# Fitting a minibinder to a Polaromonas receiver domain

This site on a Polaromonas response regulator receiver posed a mixed chemical problem: a binder had to cover a tryptophan and several aliphatic side chains while accommodating the acidic residues beside them. All structures and outcomes described here came from computation, and none was measured.

Target sequence: MFMHLRIYLVEDNPIILEWLAEALEELTDTKVIGSSGSECEACRWLSTHQRSWDVVVVDLWLAQGNGLEVIKHLQPTLAQKVVVLTNYPTPQMRELCMSAGADAFFDKSTELDEFTTFVFEESANHQAWADIEKPLPPGELKAPPRSRKPGHAA

Starting binder, 65 residues: VMELIEEIFKILPEFGDDFLMRLFRFILKHIAGMSEERQIKILRRRLRRLRRAYRERRRRKRRRR

Modelled complex:
Amino acid sequence: MFMHLRIYLVEDNPIILEWLAEALEELTDTKVIGSSGSECEACRWLSTHQRSWDVVVVDLWLAQGNGLEVIKHLQPTLAQKVVVLTNYPTPQMRELCMSAGADAFFDKSTELDEFTTFVFEESANHQAWADIEKPLPPGELKAPPRSRKPGHAA
Amino acid sequence: VMELIEEIFKILPEFGDDFLMRLFRFILKHIAGMSEERQIKILRRRLRRLRRAYRERRRRKRRRR
């Protein structure tokens, strides 16, 4: 059974939410399972649905709240990824997000290709882990999950 | 396909959002290898959503005046 990478989006512009969700689903083997435009809603959903998501994509600038605080609230597993996609990619903000536990940080203005590549690679990694969690056909060996890439500068 | 692209480019600047424009250009780049039928389907969906949002935006501007 094919397992889609499950993405949650934190973004307060409804046109951007819809178009980005549709683009991700059209261009990668992913499914956007939910979204919110506020820090509080995002924190609540993500914590109460810990096993339901694989990647969260966070915009730092939210009309209600702060995307950095969403990142700080999360306790992702090794199988879960926290990705920042923002218009405000200062070096200081990049460092704060990465120190808080973000796995990747992308500039909305210049790094959409890099962001999409990251999601595509995570979708491939997700399928590998799904195969490990299923009964294997005779003769196949379980592969260990890939480790997170340290120090990725996106 | 080109007619749909042109219609979307006529409306997008009214929103004044640089990321929407970049996202649209990104979408165009990545659907270029798909069949024309699939490209039309994707673009019509985008145009439909955009036209709806544009009408809502104009309604808000008239009420504020």

The binder's first two helices met target Ile15, Ile16 and Trp19, the second also reached target Leu112 and Asp113, and the third lay along target Glu22 and Glu26. Each mutant was built from the best design so far, the reference, and compared with it. Substitutions always refer to the binder.

## The polar edges

The first mutant combined F26H and R49H. Binder Phe26 had packed against target Leu27, Leu112, Asp113 and Thr116, while Arg49 only grazed target Ile15 and Glu18. Predicted affinity increased, and this became the reference. His26 hydrogen-bonded to target Asp113 and Thr116, and His49 to target Glu22. Binder Arg52 gained a salt bridge, although Asp17 and Ala53 lost contacts. Histidine's polar ring may have suited these acidic edges, but neither substitution was tested alone.

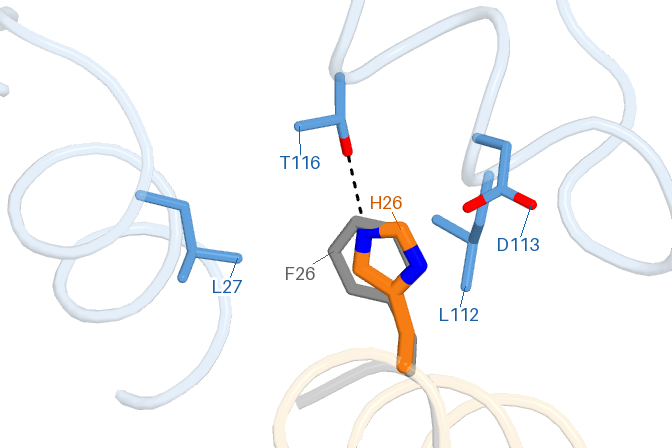
F26H beside target Leu27, Leu112, Asp113 and Thr116, with the old side chain gray, the new one orange and target residues blue. The close-ups each come from a single predicted structure, whose polar contacts are dashed; the discussion ignores those that don't recur across predictions.

## Around the target's tryptophan

L12M, D17K and I42V came next. Binder Leu12 had touched target Trp19, Asp17 lay loosely near target Asn13, and Ile42 rested on target Glu26. The predicted effect was strongly negative. The mutant could not be placed confidently, leaving altered packing and charge reversal as unresolved explanations.

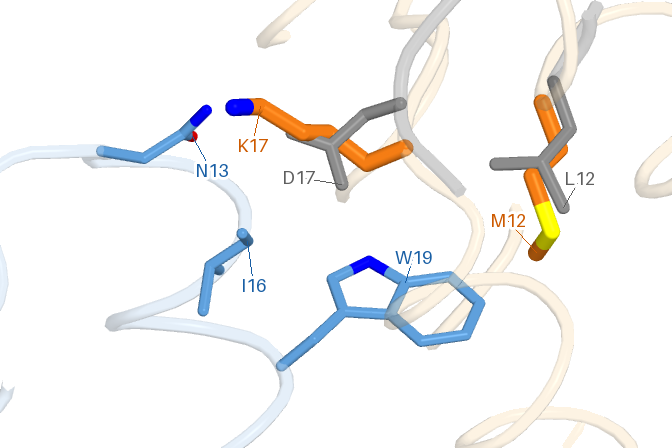
L12M and D17K with target Asn13, Ile16 and Trp19.

Another mutant carried L12Q, R38K and R46I. Binder Leu12 and Arg46 had both packed on target Trp19; Arg46 also formed salt bridges with target Glu22 and Glu26, the latter just brushed by Arg38. Predicted affinity fell sharply. No reliable pose emerged, though polar glutamine plausibly made a poor partner for the tryptophan ring.

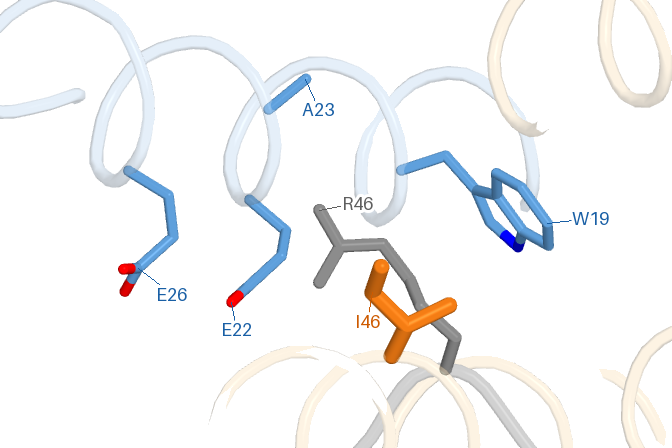
R46I with target Trp19, Glu22, Ala23 and Glu26.

F24L, R45M and L50A changed binder Phe24 and Leu50, both against target Trp19, and Arg45, which paired with target Glu22 and Glu26. This was a much poorer predicted binder. Its placement was uncertain, but shrinking two nonpolar side chains while removing a charge could have cost both packing and attraction.

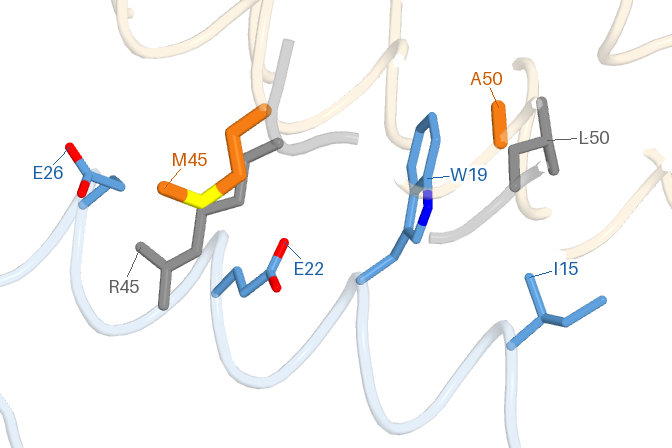
R45M and L50A with target Ile15, Trp19, Glu22 and Glu26.

L20I and L23W altered two binder leucines touching target Trp19: Leu20 also met target Ile15 and Ile16, and Leu23 met target Leu20. The pair was predicted to weaken binding greatly. With no dependable pose, crowding from different branching or a bulky ring remained a guess.

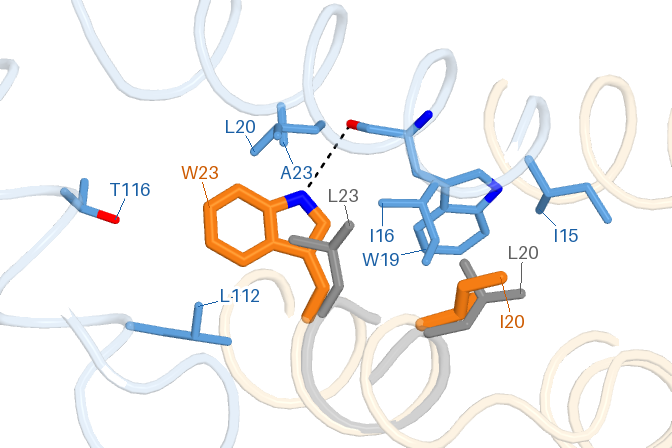
L23W and L20I among target Ile15, Ile16, Trp19, Leu20 and Leu112.

R38Y and L50F introduced rings at binder Arg38, barely in reach of target Glu26, and Leu50, on target Trp19. The combination was predicted to be highly deleterious, and no trustworthy contacts were available to explain why.

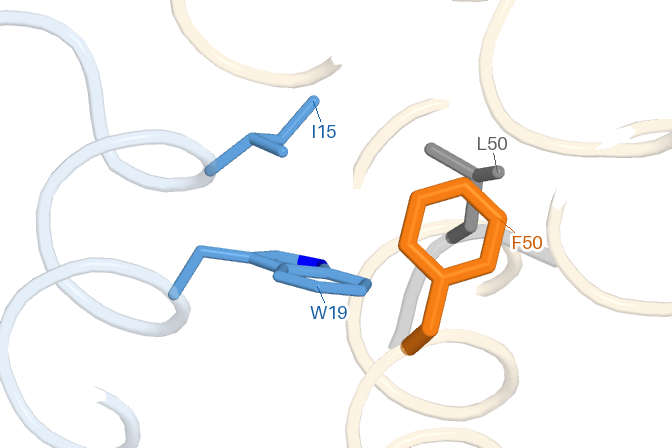
L50F near target Ile15 and Trp19.

L50F was then paired with R38K, changing the same tryptophan contact while keeping a positive charge near target Glu26. Predicted affinity again decreased steeply, without a confident pose. The shared phenylalanine, perhaps too bulky, was the likelier culprit, although it was never isolated.

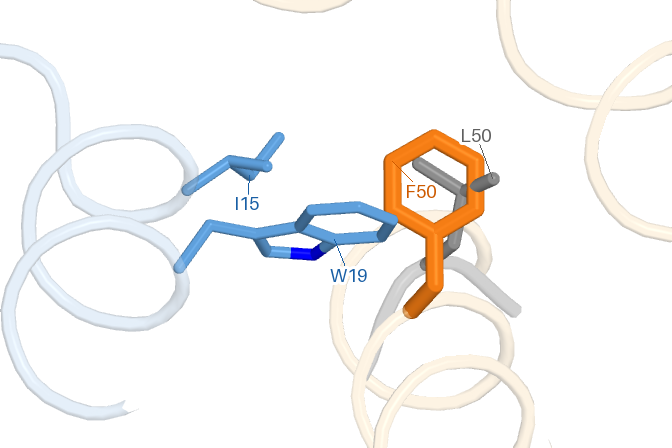
L50F, from the mutant with R38K, beside target Ile15 and Trp19.

L20Y, R46K and R52H replaced binder Leu20, on the target's nonpolar patch, Arg46, on target Trp19 and its neighbouring glutamates, and Arg52, paired with target Glu18. The predicted effect was severely negative. No convincing arrangement was found, so the three changes could not be disentangled.

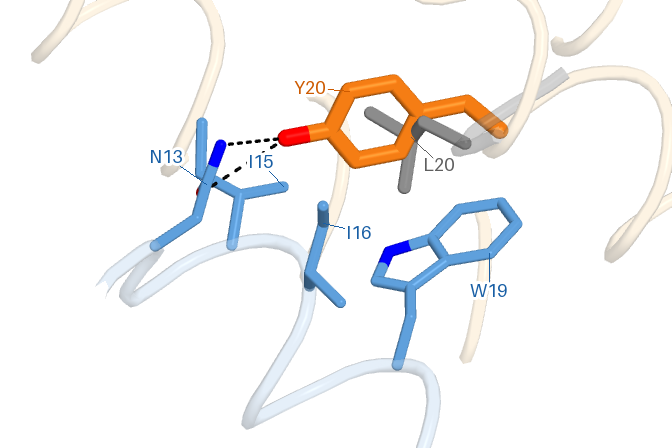
L20Y with target Asn13, Ile15, Ile16 and Trp19.

L20Y also appeared with H30A and H49L. Besides Leu20's nonpolar contacts, this involved binder His30, against target Leu27, and His49, against target Glu18 and Glu22. The mutant was a far poorer predicted binder and could not be positioned reliably. Tyrosine may have been too large or polar at position 20, though both mutants containing it carried other changes.

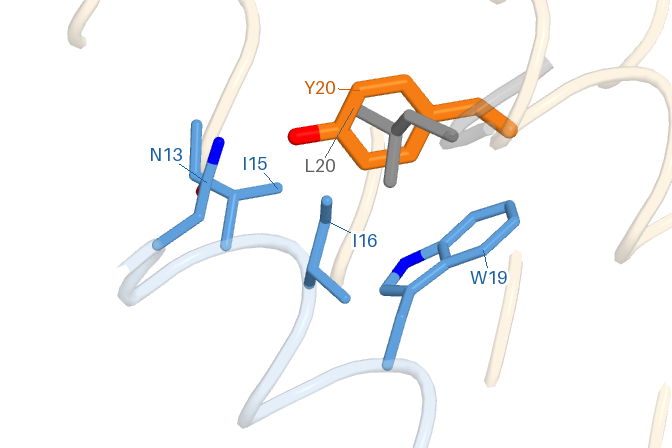
L20Y, from the mutant with H30A and H49L, near target Ile15, Ile16 and Trp19.

L23Q and R46H changed binder Leu23, packed on target Trp19 and Leu20, and Arg46, spanning the tryptophan and the glutamates. They were predicted to weaken binding drastically. The pose was unresolved, but burying glutamine's amide among nonpolar groups would probably have been costly.

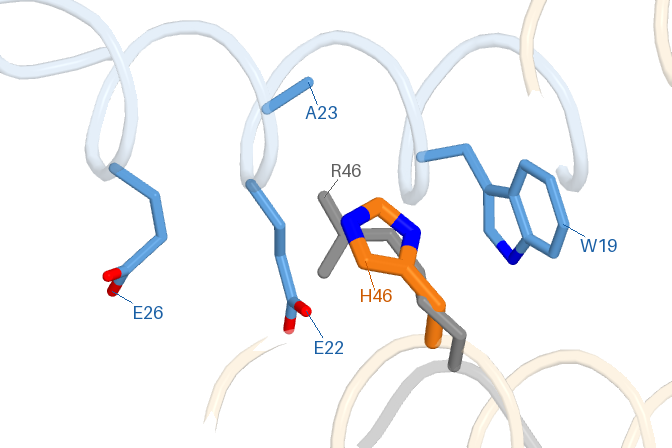
R46H with target Trp19, Glu22, Ala23 and Glu26.

## The glutamates facing the third helix

K29R, R45K and R46L altered three salt-bridging residues. Binder Lys29 had paired with target Asp113, and Arg45 and Arg46 with target Glu22 and Glu26; Arg46 also touched target Trp19. Predicted affinity increased greatly, making this the reference. Arg29 and Lys45 preserved their bridges, while Leu46 gave up its own but kept its packing and a backbone hydrogen bond with target Trp19. Binder Ile8 gained contact with target Trp19, Phe15 with target Ile15, and Arg38 bridged to target Glu26. Leucine may have fitted the tryptophan better while neighbours handled the acids, but the credit belonged to the trio.

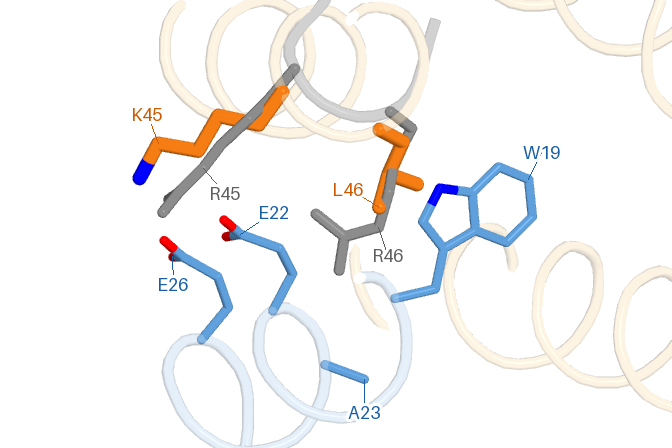
R46L and R45K with target Trp19, Glu22, Ala23 and Glu26.

R38P and K45E followed. Binder Arg38 had formed a salt bridge and a hydrogen bond with target Glu26, and Lys45 had bridged both glutamates. The pair was predicted to be strongly deleterious. Pro38 made no lasting contact, Glu45 sat close to target Glu22, and Phe15 lost its packing. Repulsion probably replaced attraction, and proline may also have disturbed the helix.

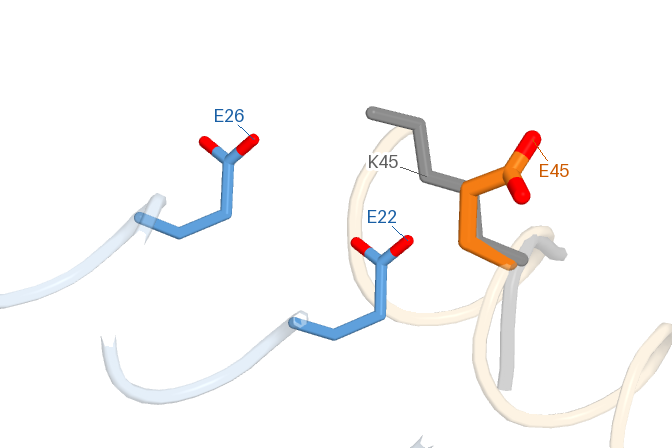
K45E opposite target Glu22 and Glu26.

## The second helix and its surroundings

R22W, L23M and I31L changed binder Arg22, against target Ser109, Leu23, against target Trp19 and Leu20, and Ile31, which skimmed target Leu27. The predicted effect was strongly negative. Trp22 shifted to target Leu112, Met23 added that contact to its existing ones, and Leu31 had no steady partner. These contacts did not explain the decline.

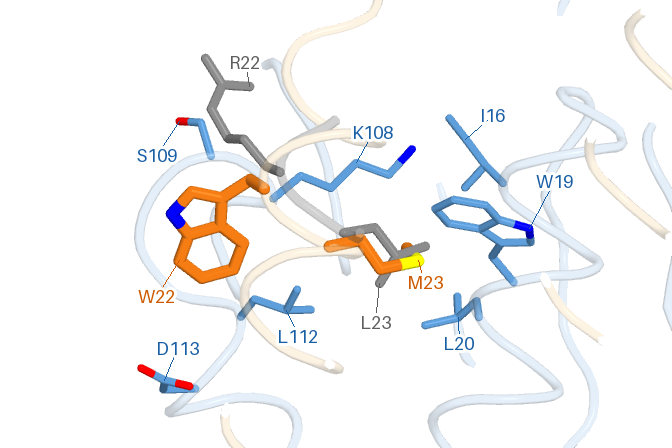
L23M and R22W with target Trp19, Leu20, Ser109 and Leu112.

D17N and F24L replaced binder Asp17, then hydrogen-bonded to target Asn13, and Phe24, on target Trp19. They were predicted to be roughly neutral, and the reference stayed. Asn17 lost the hydrogen bond, while Leu24 still packed on the tryptophan. Apparently neither that bond nor an aromatic ring at position 24 was essential here.

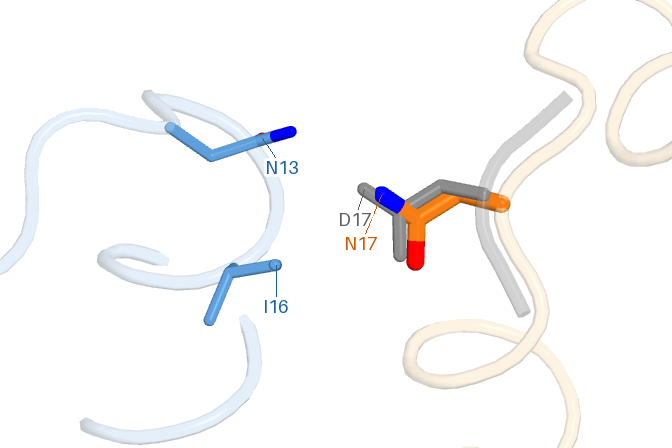
D17N near target Asn13 and Ile16.

I8L and F19Y changed binder Ile8, on target Trp19, and Phe19, on target Ile16, Lys108 and Leu112. Predicted affinity decreased substantially. Leu8 kept its contact, whereas Tyr19 exchanged target Leu112 for Ser109. The added hydroxyl may have displaced the ring, though I8L could also have contributed.

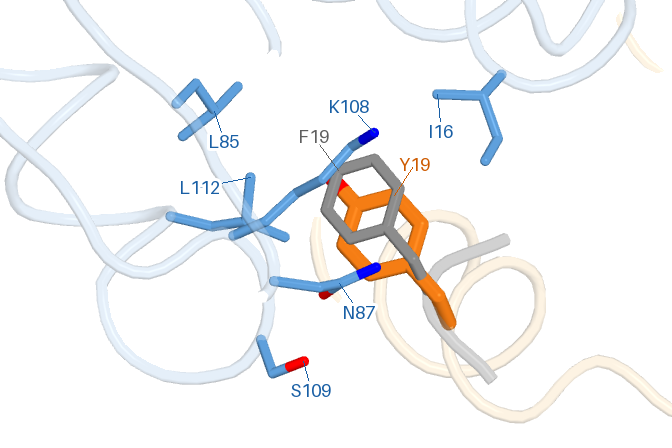
F19Y with target Ile16, Lys108, Ser109 and Leu112.

H30R came with K41R. Binder His30 had packed on target Leu27 and hydrogen-bonded to target Asp113, while Lys41 had no steady partner. The pair was predicted to strengthen binding and became the reference. Arg30 retained the packing, reached target Thr116 and formed a salt bridge with target Asp113. Since Arg41 remained unengaged, this new charge pair was the likelier cause.

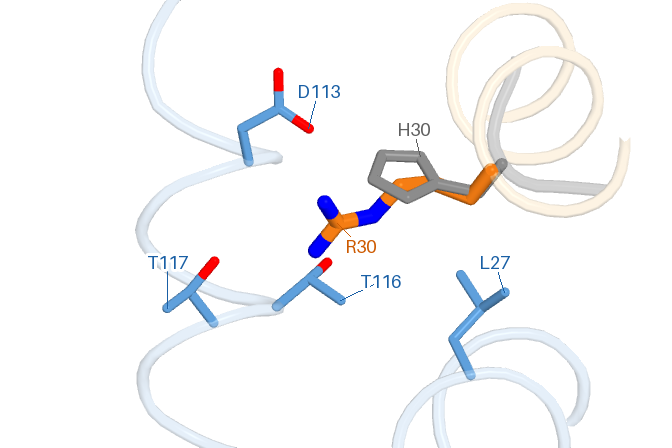
H30R with target Leu27, Asp113, Thr116 and Thr117.

## The first and third helices

E14A and E56V removed two binder glutamates, neither in steady contact with the target. Predicted affinity was essentially unchanged, and the reference was kept. The replacements made no stable contacts either, suggesting that these charges mattered little to the interface.

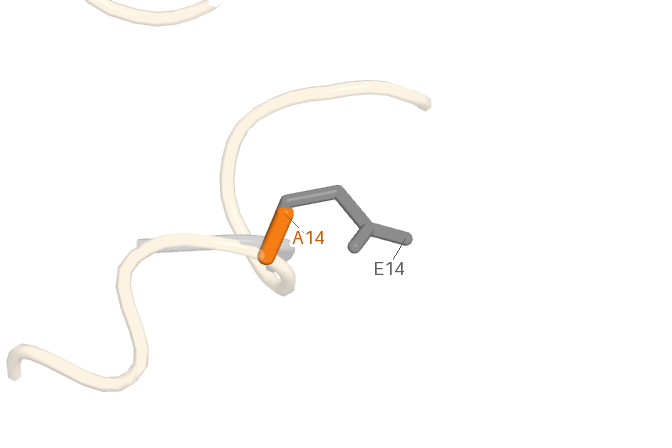
E14A, with no target residue near enough to draw.

F15L and L46I changed binder Phe15, on target Ile15, and Leu46, on target Trp19 and Glu22. This was a much poorer predicted binder. Leu15 lost its contact, and Ile46 kept the tryptophan but not the glutamate. Binder Ile8 also left target Trp19, and Leu50 left target Ile15. Shorter reach and altered branching probably loosened the shared nonpolar patch.

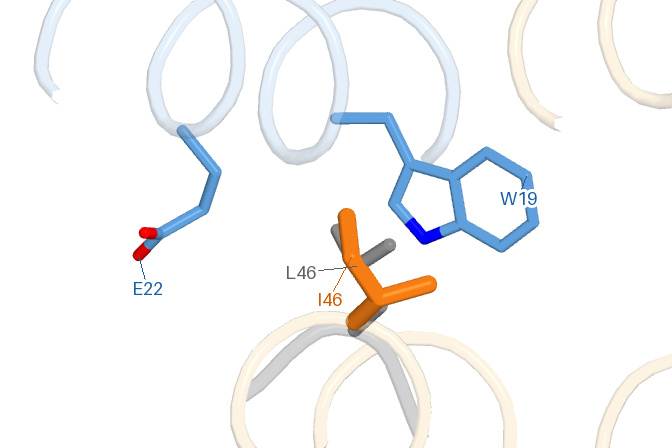
L46I beside target Trp19 and Glu22.

## The whole interface

The best design was the H30R and K41R mutant, which also carried F26H, K29R, R45K, R46L and R49H. It was a far better predicted binder than the start, with a confidently modelled interface.

Final binder: VMELIEEIFKILPEFGDDFLMRLFRHILRRIAGMSEERQIRILRKLLRHLRRAYRERRRRKRRRR

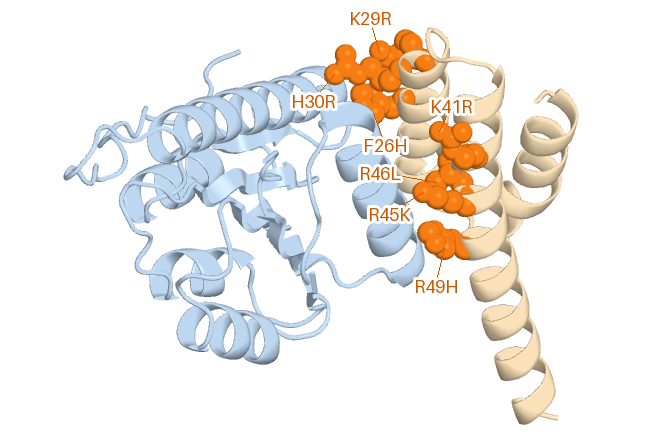
The final complex, with the target pale blue, the binder pale orange and side chains differing from the start as orange spheres.

The predictions favored a nonpolar centre around target Trp19, Ile15 and Ile16, supplied by binder Ile8, Phe15, Phe19 and leucines at 12, 20, 23, 46 and 50. Position 24 accepted phenylalanine or leucine. At the edges, they favored binder Arg38 and Lys45 facing target Glu26 and Glu22, Arg29 and Arg30 facing target Asp113, and histidines at 26 and 49.

They disfavored an acid at binder position 45, proline at 38, and polar, bulkier or differently shaped side chains in the centre. Because substitutions always came in groups, these patterns were better supported than any verdict on a single residue.